# Reading a minibinder interface, one edit at a time

The target is a TNase-like domain-containing protein from Hyphomicrobiales.

Target sequence: MAGVTVIDGDTVDIDNVRIRIISIDTPETFRSRCENEYQLGVAAKNRLIELLKSGEVSYTPNGVDRFGRTLATVYAGTVDVGAVLLKEGYALPYVPGPEAKAQRLAAWCSR

Starting binder sequence: MSFQEFARRFRALFEAGASDEELVRLAEEFMREKPYLNYLHSMRTKDGYRYTYDFEYNKKTGKARLVEKIRRPLR

Here is the predicted structure of the unmutated complex.
Amino acid sequence: MAGVTVIDGDTVDIDNVRIRIISIDTPETFRSRCENEYQLGVAAKNRLIELLKSGEVSYTPNGVDRFGRTLATVYAGTVDVGAVLLKEGYALPYVPGPEAKAQRLAAWCSR
Amino acid sequence: MSFQEFARRFRALFEAGASDEELVRLAEEFMREKPYLNYLHSMRTKDGYRYTYDFEYNKKTGKARLVEKIRRPLR
């Protein structure tokens, strides 16, 4: 039995465990830097909801971040939902550091 | 109410043949006190299915709705 709440396109609660989906970043829906970032973030969130209802939800934990979130690959059935978000353009690869973060923001706010 | 209490009551209503409207009312009570507006509830049943209920909650109206009900065979 699973209860799932999608927080944004890369963050989900599964059975009260806060999961950060590894290796991706999605546009912000809270305190977005521009309107386009907000709209893209809502689209990514909605797509993740659709993916997670398409099959049985599971996750493979791979660490905990400094904020206490479980880092994980998340599946709907056999489908890696993070990989789908990357392939479909809802997410960008996560690269640490402020330069990489600024580049992702520029990509989301350019359009 | 806690997730464990919600899950117990949901299963009891489901097994008793409750309408989708009754299940929505229970989800509405559960979601009213939560900080999120979406909730996917999945359960496996002894008749070999997995059910997924997609609920949305509107904080302005205090109402929940069932967006989709999905039934899939376990195998």
């Amino acid at each position: 039995m699973a209860g799932v709440t999608v927080i944004d396109g890369d963050t989900v609660d599964i059975d009260n465990v806060r999961i950060r989906i590894i290796s991706i970043d999605t546009p912000e829906t809270f305190r977005s830097r521009c309107e386009n970032e907000y709209q893209l973030g809502v689209a990514a969130k909605n797509r993740l909801i659709e993916l997670l209802k398409s099959g049985e939800v599971s996750y493979t934990p791979n660490g905990v971040d400094r904020f206490g979130r479980t880092l994980a690959t998340v599946y709907a059935g056999t489908v890696d939902v993070g990989a789908v978000l990357l392939k479909e353009g809802y997410a960008l690869p996560y690269v640490p550091g402020p330069e990489a973060k600024a580049q992702r923001l520029a990509a989301w706010c350019s359009r | 109410m806690s997730f464990q209490e919600f899950a117990r009551r949901f299963r009891a209503l489901f097994e008793a043949g409750a309408s989708d409207e009754e299940l929505v009312r229970l989800a509405e009570e559960f979601m009213r006190e939560k900080p999120y507006l979406n909730y996917l509830h999945s359960m496996r049943t002894k008749d070999g299915y997995r059910y997924t209920y997609d609920f949305e909650y509107n904080k302005k109206t205090g109402k929940a709705r069932l967006v989709e009900k999905i039934r899939r065979p376990l195998r």

Every structure and binding effect here is a computed prediction, not a measurement.

## Candidate 1: F3I

Q: Say we engineer F3I into the starting binder. Gain, loss, or no real change in predicted binding?

A: A large predicted loss. Phe3, in the binder's first helix, only grazes target Met1, Gly3, Asp15 and Asn16, yet with isoleucine the binder cannot be placed reliably on the target. Such faint contacts do not explain the drop.

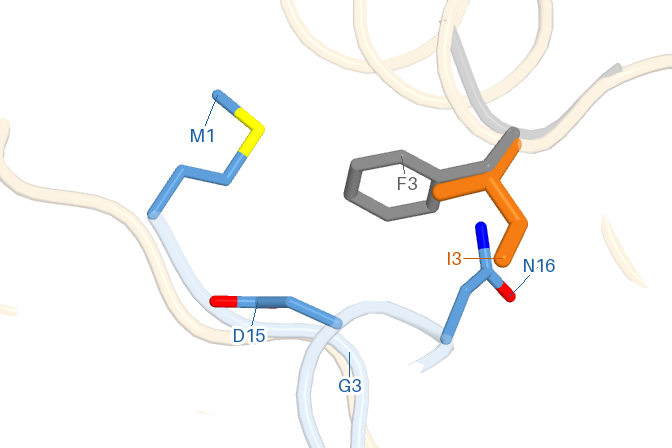
F3I overlaid on the earlier pose, with the old side chain gray, the new one orange, and target Met1, Gly3, Asp15 and Asn16 blue. In every panel, a dashed line is a polar contact in that particular model; the text counts only contacts that most of the models share.

## Candidate 2: Y39N

Q: Does Y39N improve predicted recognition of the target?

A: No, modelled recognition worsens sharply. Tyr39, on the binder's first strand, rests against target Gly3, while the asparagine version has no convincing bound arrangement. An aromatic ring can cover the exposed backbone of a glycine, which a small amide probably does less well.

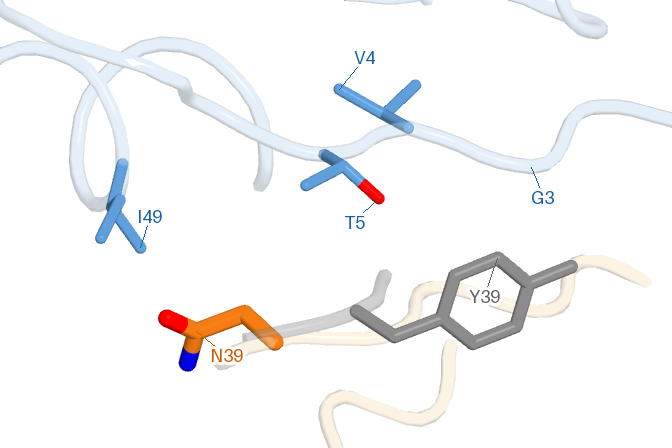
Y39N overlaid on the earlier pose, near target Gly3, Val4 and Thr5.

## Candidate 3: R11M

Q: Is binding expected to get worse or better with R11M?

A: Much worse, by prediction. Arg11 in the binder's first helix merely brushes target Met1, but methionine leaves the complex uncertain. That light touch offers little explanation.

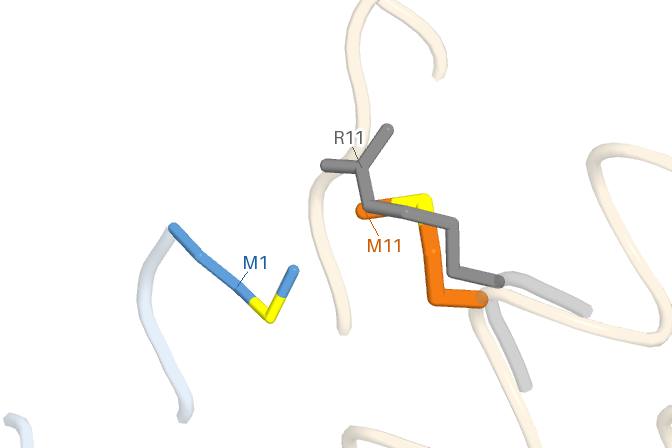
R11M overlaid on the earlier pose, near target Met1.

## Candidate 4: L40F

Q: Before L40F goes on the order sheet, is it predicted to hurt binding?

A: Yes, predicted binding suffers badly. Leu40, on the binder's first strand, forms a backbone hydrogen bond with target Val4 and nestles against Val4, Leu52 and Lys53. Phenylalanine yields no dependable docking, perhaps because its rigid ring is too bulky for this largely hydrophobic patch.

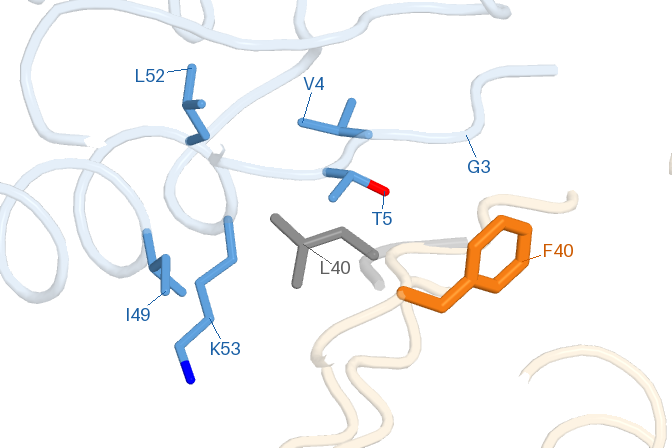
L40F overlaid on the earlier pose, among target Val4, Ile49, Leu52 and Lys53.

## Candidate 5: I70H

Q: We need a binder at least as good as the best design so far. Does I70H clear that bar?

A: No, it is predicted to fall far short. Ile70, on the binder's third strand, lies against target Lys53, and histidine leaves the binding position unresolved. The hydrocarbon stem of lysine plausibly prefers an aliphatic neighbor to a polar ring.

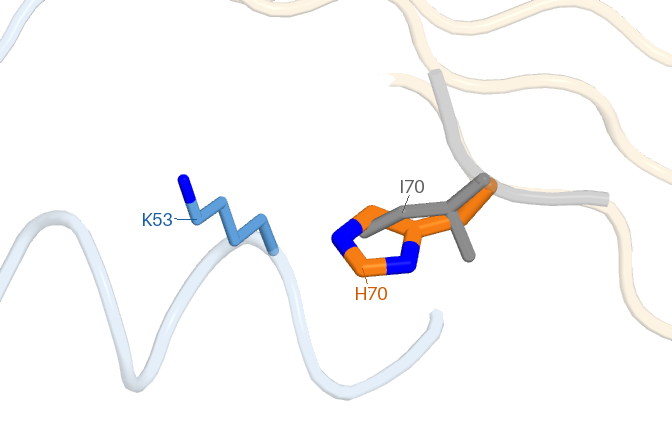
I70H overlaid on the earlier pose, beside target Lys53.

## Candidate 6: L40A

Q: Imagine a binder that differs from the best design so far only by L40A. How would its predicted affinity compare?

A: Computed affinity is much lower, and no trustworthy complex emerges. Alanine could still offer a backbone hydrogen bond, but its methyl group probably cannot fill the space leucine occupies against target Val4, Leu52 and Lys53.

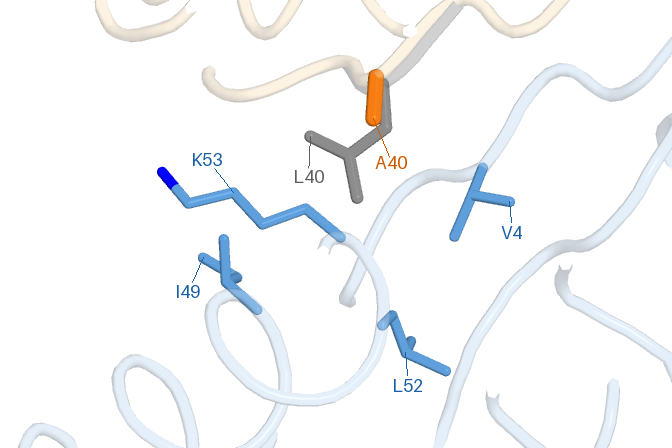
L40A overlaid on the earlier pose, among target Val4, Ile49, Leu52 and Lys53.

## Candidate 7: E68A

Q: Say we build in E68A. Gain, loss, or no real change in predicted binding?

A: A heavy predicted loss. Glu68, on the binder's third strand, makes a salt bridge with target Lys53. Alanine has no charge to offer and the binder's placement becomes doubtful, suggesting that this pairing helps anchor it.

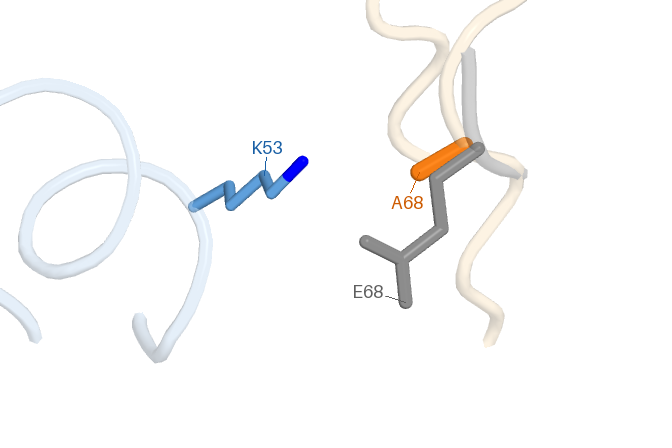
E68A overlaid on the earlier pose, beside target Lys53.

## Candidate 8: V67Y

Q: Does V67Y confer better modelled recognition of the target?

A: No, predicted recognition is far worse. Val67, on the binder's third strand, has no lasting contact with the target, yet tyrosine leaves no clear binding mode. The contacts do not account for this.

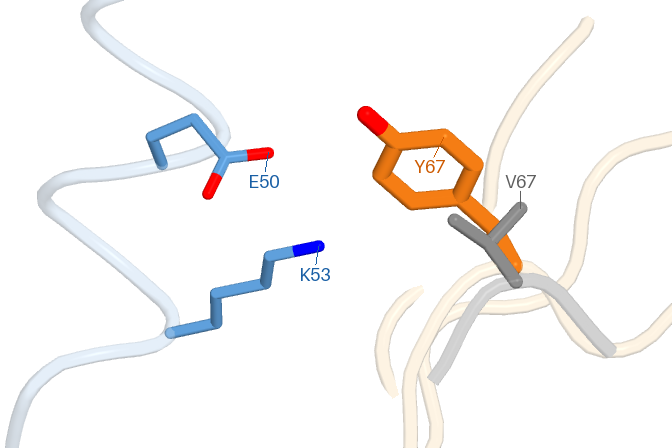
V67Y overlaid on the earlier pose, with target Glu50 and Lys53.

## Candidate 9: R44Y

Q: Can you tell whether predicted binding gets worse or better with R44Y?

A: It is expected to get much worse. Arg44, on the binder's first strand, forms a salt bridge with target Glu56. Neutral tyrosine cannot replace that attraction, which may be why the candidate has no reliable placement. The starting binder remains the best design so far.

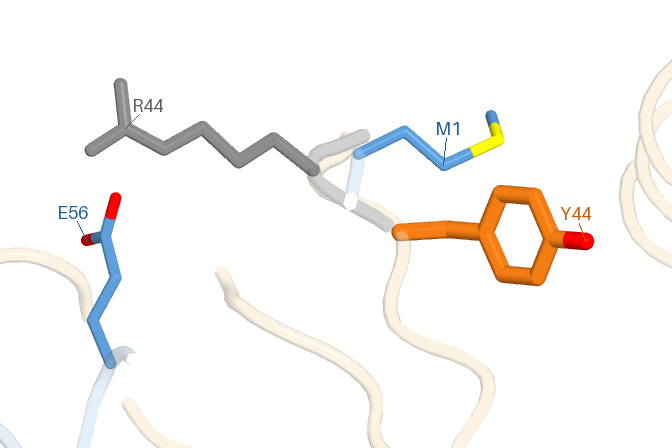
R44Y overlaid on the earlier pose, near target Met1 and Glu56.

## Candidate 10: P35G

Q: Before we order P35G, is it predicted to hurt binding?

A: No, it is predicted to help greatly. Neither proline nor glycine at this binder loop position keeps a steady hold on the target. Nearby, however, binder Tyr36 gains a hydrogen bond to target Asn16, and binder Asn38 gains packing against target Val6. Replacing rigid proline with flexible glycine may let the loop and adjoining strand settle more comfortably. P35G is carried forward.

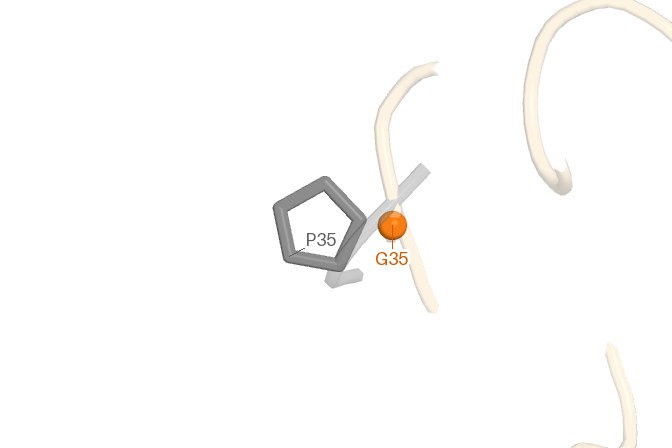
P35G in close-up, with no target residue near enough to be drawn.

## Candidate 11: D54T

Q: We need to match the best design so far, which now carries Gly35. Does D54T manage that?

A: No, it falls well short in the prediction. Asp54, on the binder's second strand, forms a salt bridge with target Lys53, and threonine leaves the docking uncertain. The edit both removes a charge and adds a branch next to the backbone, so the lost bridge need not be the cause.

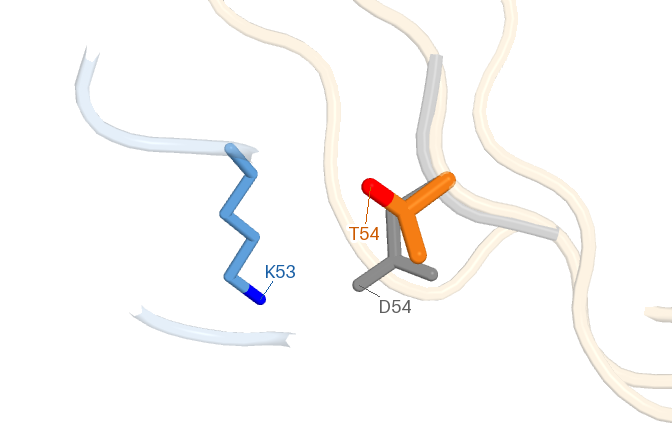
D54T overlaid on the earlier pose, beside target Lys53.

## Candidate 12: S42R

Q: Imagine S42R as the only change to the best design so far. How would predicted affinity compare?

A: Predicted affinity is roughly unchanged. On the binder's first strand, arginine keeps serine's backbone hydrogen bond with target Ala2 and adds hydrogen bonds to the backbone of target Leu52, Lys53 and Gly55. Binder Arg50 also gains a salt bridge with target Glu56. The cost of immobilizing a long side chain may offset these additions, and the edit is not kept.

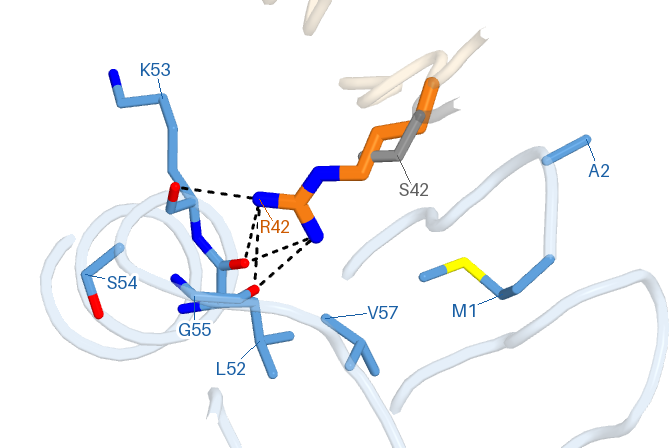
S42R with target Ala2, Leu52, Lys53 and Gly55.

## Candidate 13: R72Q

Q: Say we introduce R72Q. Gain, loss, or no real change in predicted binding?

A: A large computed loss. Arg72, on the binder's third strand, leans on target Ser54 and hydrogen-bonds to its backbone. Glutamine gives no credible bound structure, possibly because it lacks arginine's reach and charge.

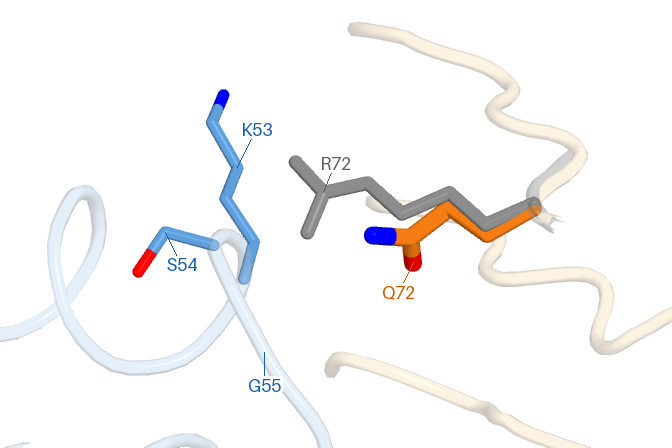
R72Q overlaid on the earlier pose, near target Lys53, Ser54 and Gly55.

## Candidate 14: L40Q

Q: Is L40Q expected to improve recognition of the target?

A: No, predicted recognition deteriorates greatly. In the best design so far, Leu40 pairs its backbone with target Val4 and presses on target Leu52 and Lys53. With glutamine the complex is poorly defined. Although similar in size, a polar amide seems ill suited to these hydrocarbon surfaces.

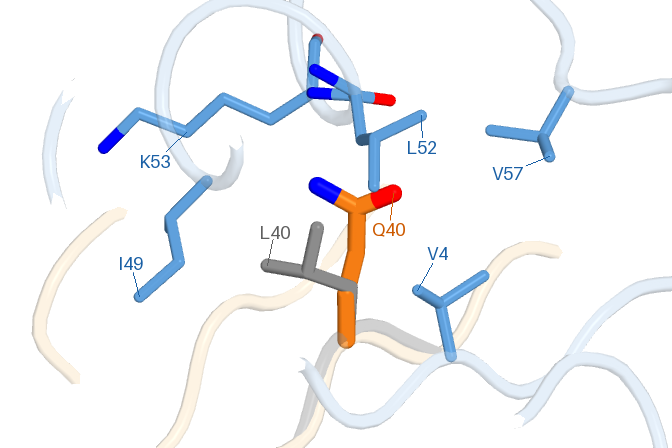
L40Q overlaid on the earlier pose, among target Val4, Leu52 and Lys53.

## Candidate 15: N38H

Q: Should we expect worse or better binding with N38H?

A: Far worse, according to the prediction. Asn38, on the binder's first strand, hydrogen-bonds to the backbone of target Val6 and sits against Val6 and Ile49. Histidine keeps the Ile49 contact and the bond from its own backbone to target Thr5, but loses both Val6 interactions. Binder Arg72 also loses its bond to target Ser54. The ring probably cannot reproduce the hydrogen-bonding geometry of the compact amide.

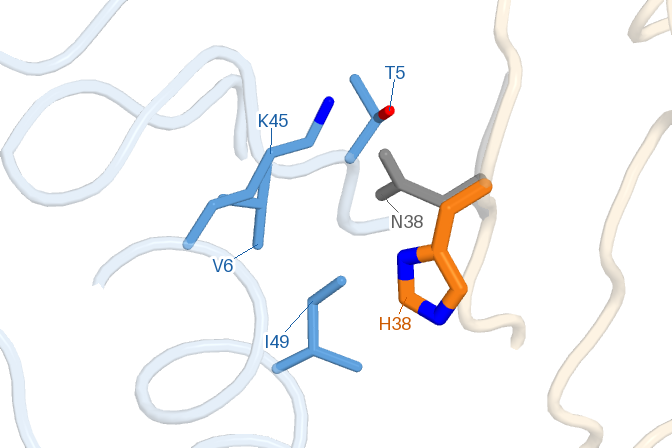
N38H with target Thr5, Val6, Lys45 and Ile49.

## Candidate 16: D54A

Q: Before D54A goes on the order sheet, is it expected to hurt binding?

A: No, it is predicted to be essentially neutral. The salt bridge to target Lys53 gives way to a glancing contact, and the hydrogen bonds from binder Tyr36 to target Asn16 and binder Arg72 to target Ser54 disappear. All three appear dispensable here, so threonine's trouble at position 54 more likely comes from its shape. The best design so far keeps Asp54.

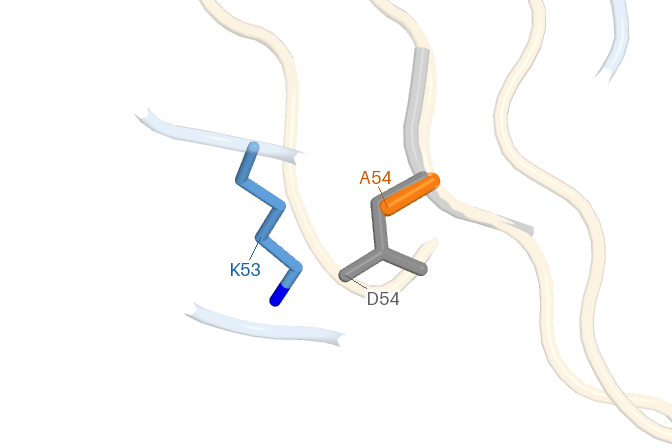
D54A beside target Lys53.

## Candidate 17: S42V

Q: We need something at least as good as the best design so far. Does S42V qualify?

A: No, it is predicted to miss by a wide margin. Binder Ser42 pairs backbone to backbone with target Ala2, whereas valine leaves no assured placement. Since the larger arginine is tolerated, valine's branching or lack of polarity is a likelier problem than its size.

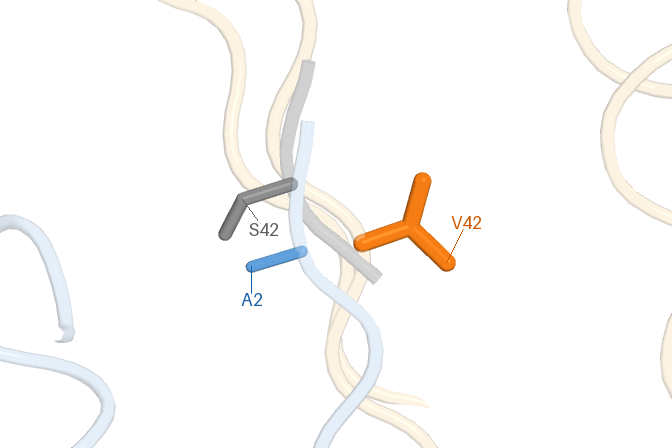
S42V overlaid on the earlier pose, beside target Ala2.

## Candidate 18: F3I with Gly35 in place

Q: Imagine adding only F3I to the best design so far. How would predicted affinity compare?

A: Predicted affinity is higher. Binder Phe3 here rests on target Met1, Ala2, Gly3 and Asp15, while isoleucine sits against Asp15 and Asn16. Binder Tyr36 loses its hydrogen bond to target Asn16. These shifts do not clearly explain the gain, but the same edit fares badly with Pro35, so its effect appears to depend on the loop. F3I is carried forward.

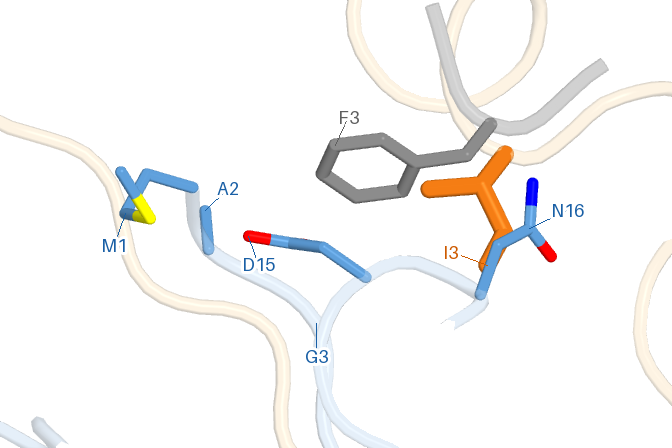
F3I with target Met1, Ala2, Gly3, Asp15 and Asn16.

## Candidate 19: L40K

Q: Say we engineer in L40K. Gain, loss, or no real change in predicted binding?

A: A steep predicted loss. Binder Leu40 bonds to the backbone of target Val4 and fits against Val4, Leu52 and Lys53, but the lysine version cannot be docked with confidence. Burying a positive charge there, beside the target's own Lys53, is probably costly.

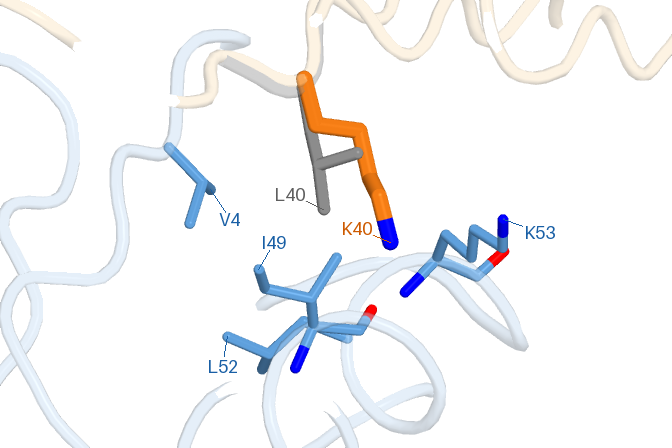
L40K overlaid on the earlier pose, among target Val4, Ile49, Leu52 and Lys53.

## What this target wants from a binder

The best design overall is candidate 18, which combines P35G and F3I and is predicted to bind far better than the start.

Final binder sequence: MSIQEFARRFRALFEAGASDEELVRLAEEFMREKGYLNYLHSMRTKDGYRYTYDFEYNKKTGKARLVEKIRRPLR

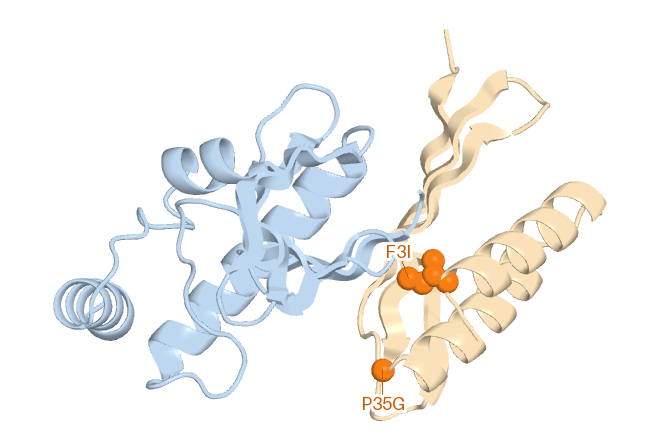
The whole final complex, with the target pale blue, the binder pale orange, and the side chains changed by F3I and P35G as orange spheres.

The predictions favor a binder strand that hydrogen-bonds along target Ala2 to Val6. On that strand they favor a compact amide at 38, an aromatic ring at 39 and leucine at 40, where the larger, smaller, polar and charged replacements all fare badly. Position 42 accepts serine or arginine, but not valine.

Around target Lys53, the predictions favor an acidic side chain at binder position 68 and an aliphatic one at 70, while 54 takes aspartate or alanine but not threonine. They also favor arginines at binder positions 44 and 72, facing target Glu56 and Ser54 respectively.

Elsewhere in the binder, they favor glycine at 35, and isoleucine at 3 only alongside that glycine. Avoid assuming that residues with little target contact, such as binder Arg11 and Val67, are free to change, or that extra hydrogen bonds must improve predicted binding.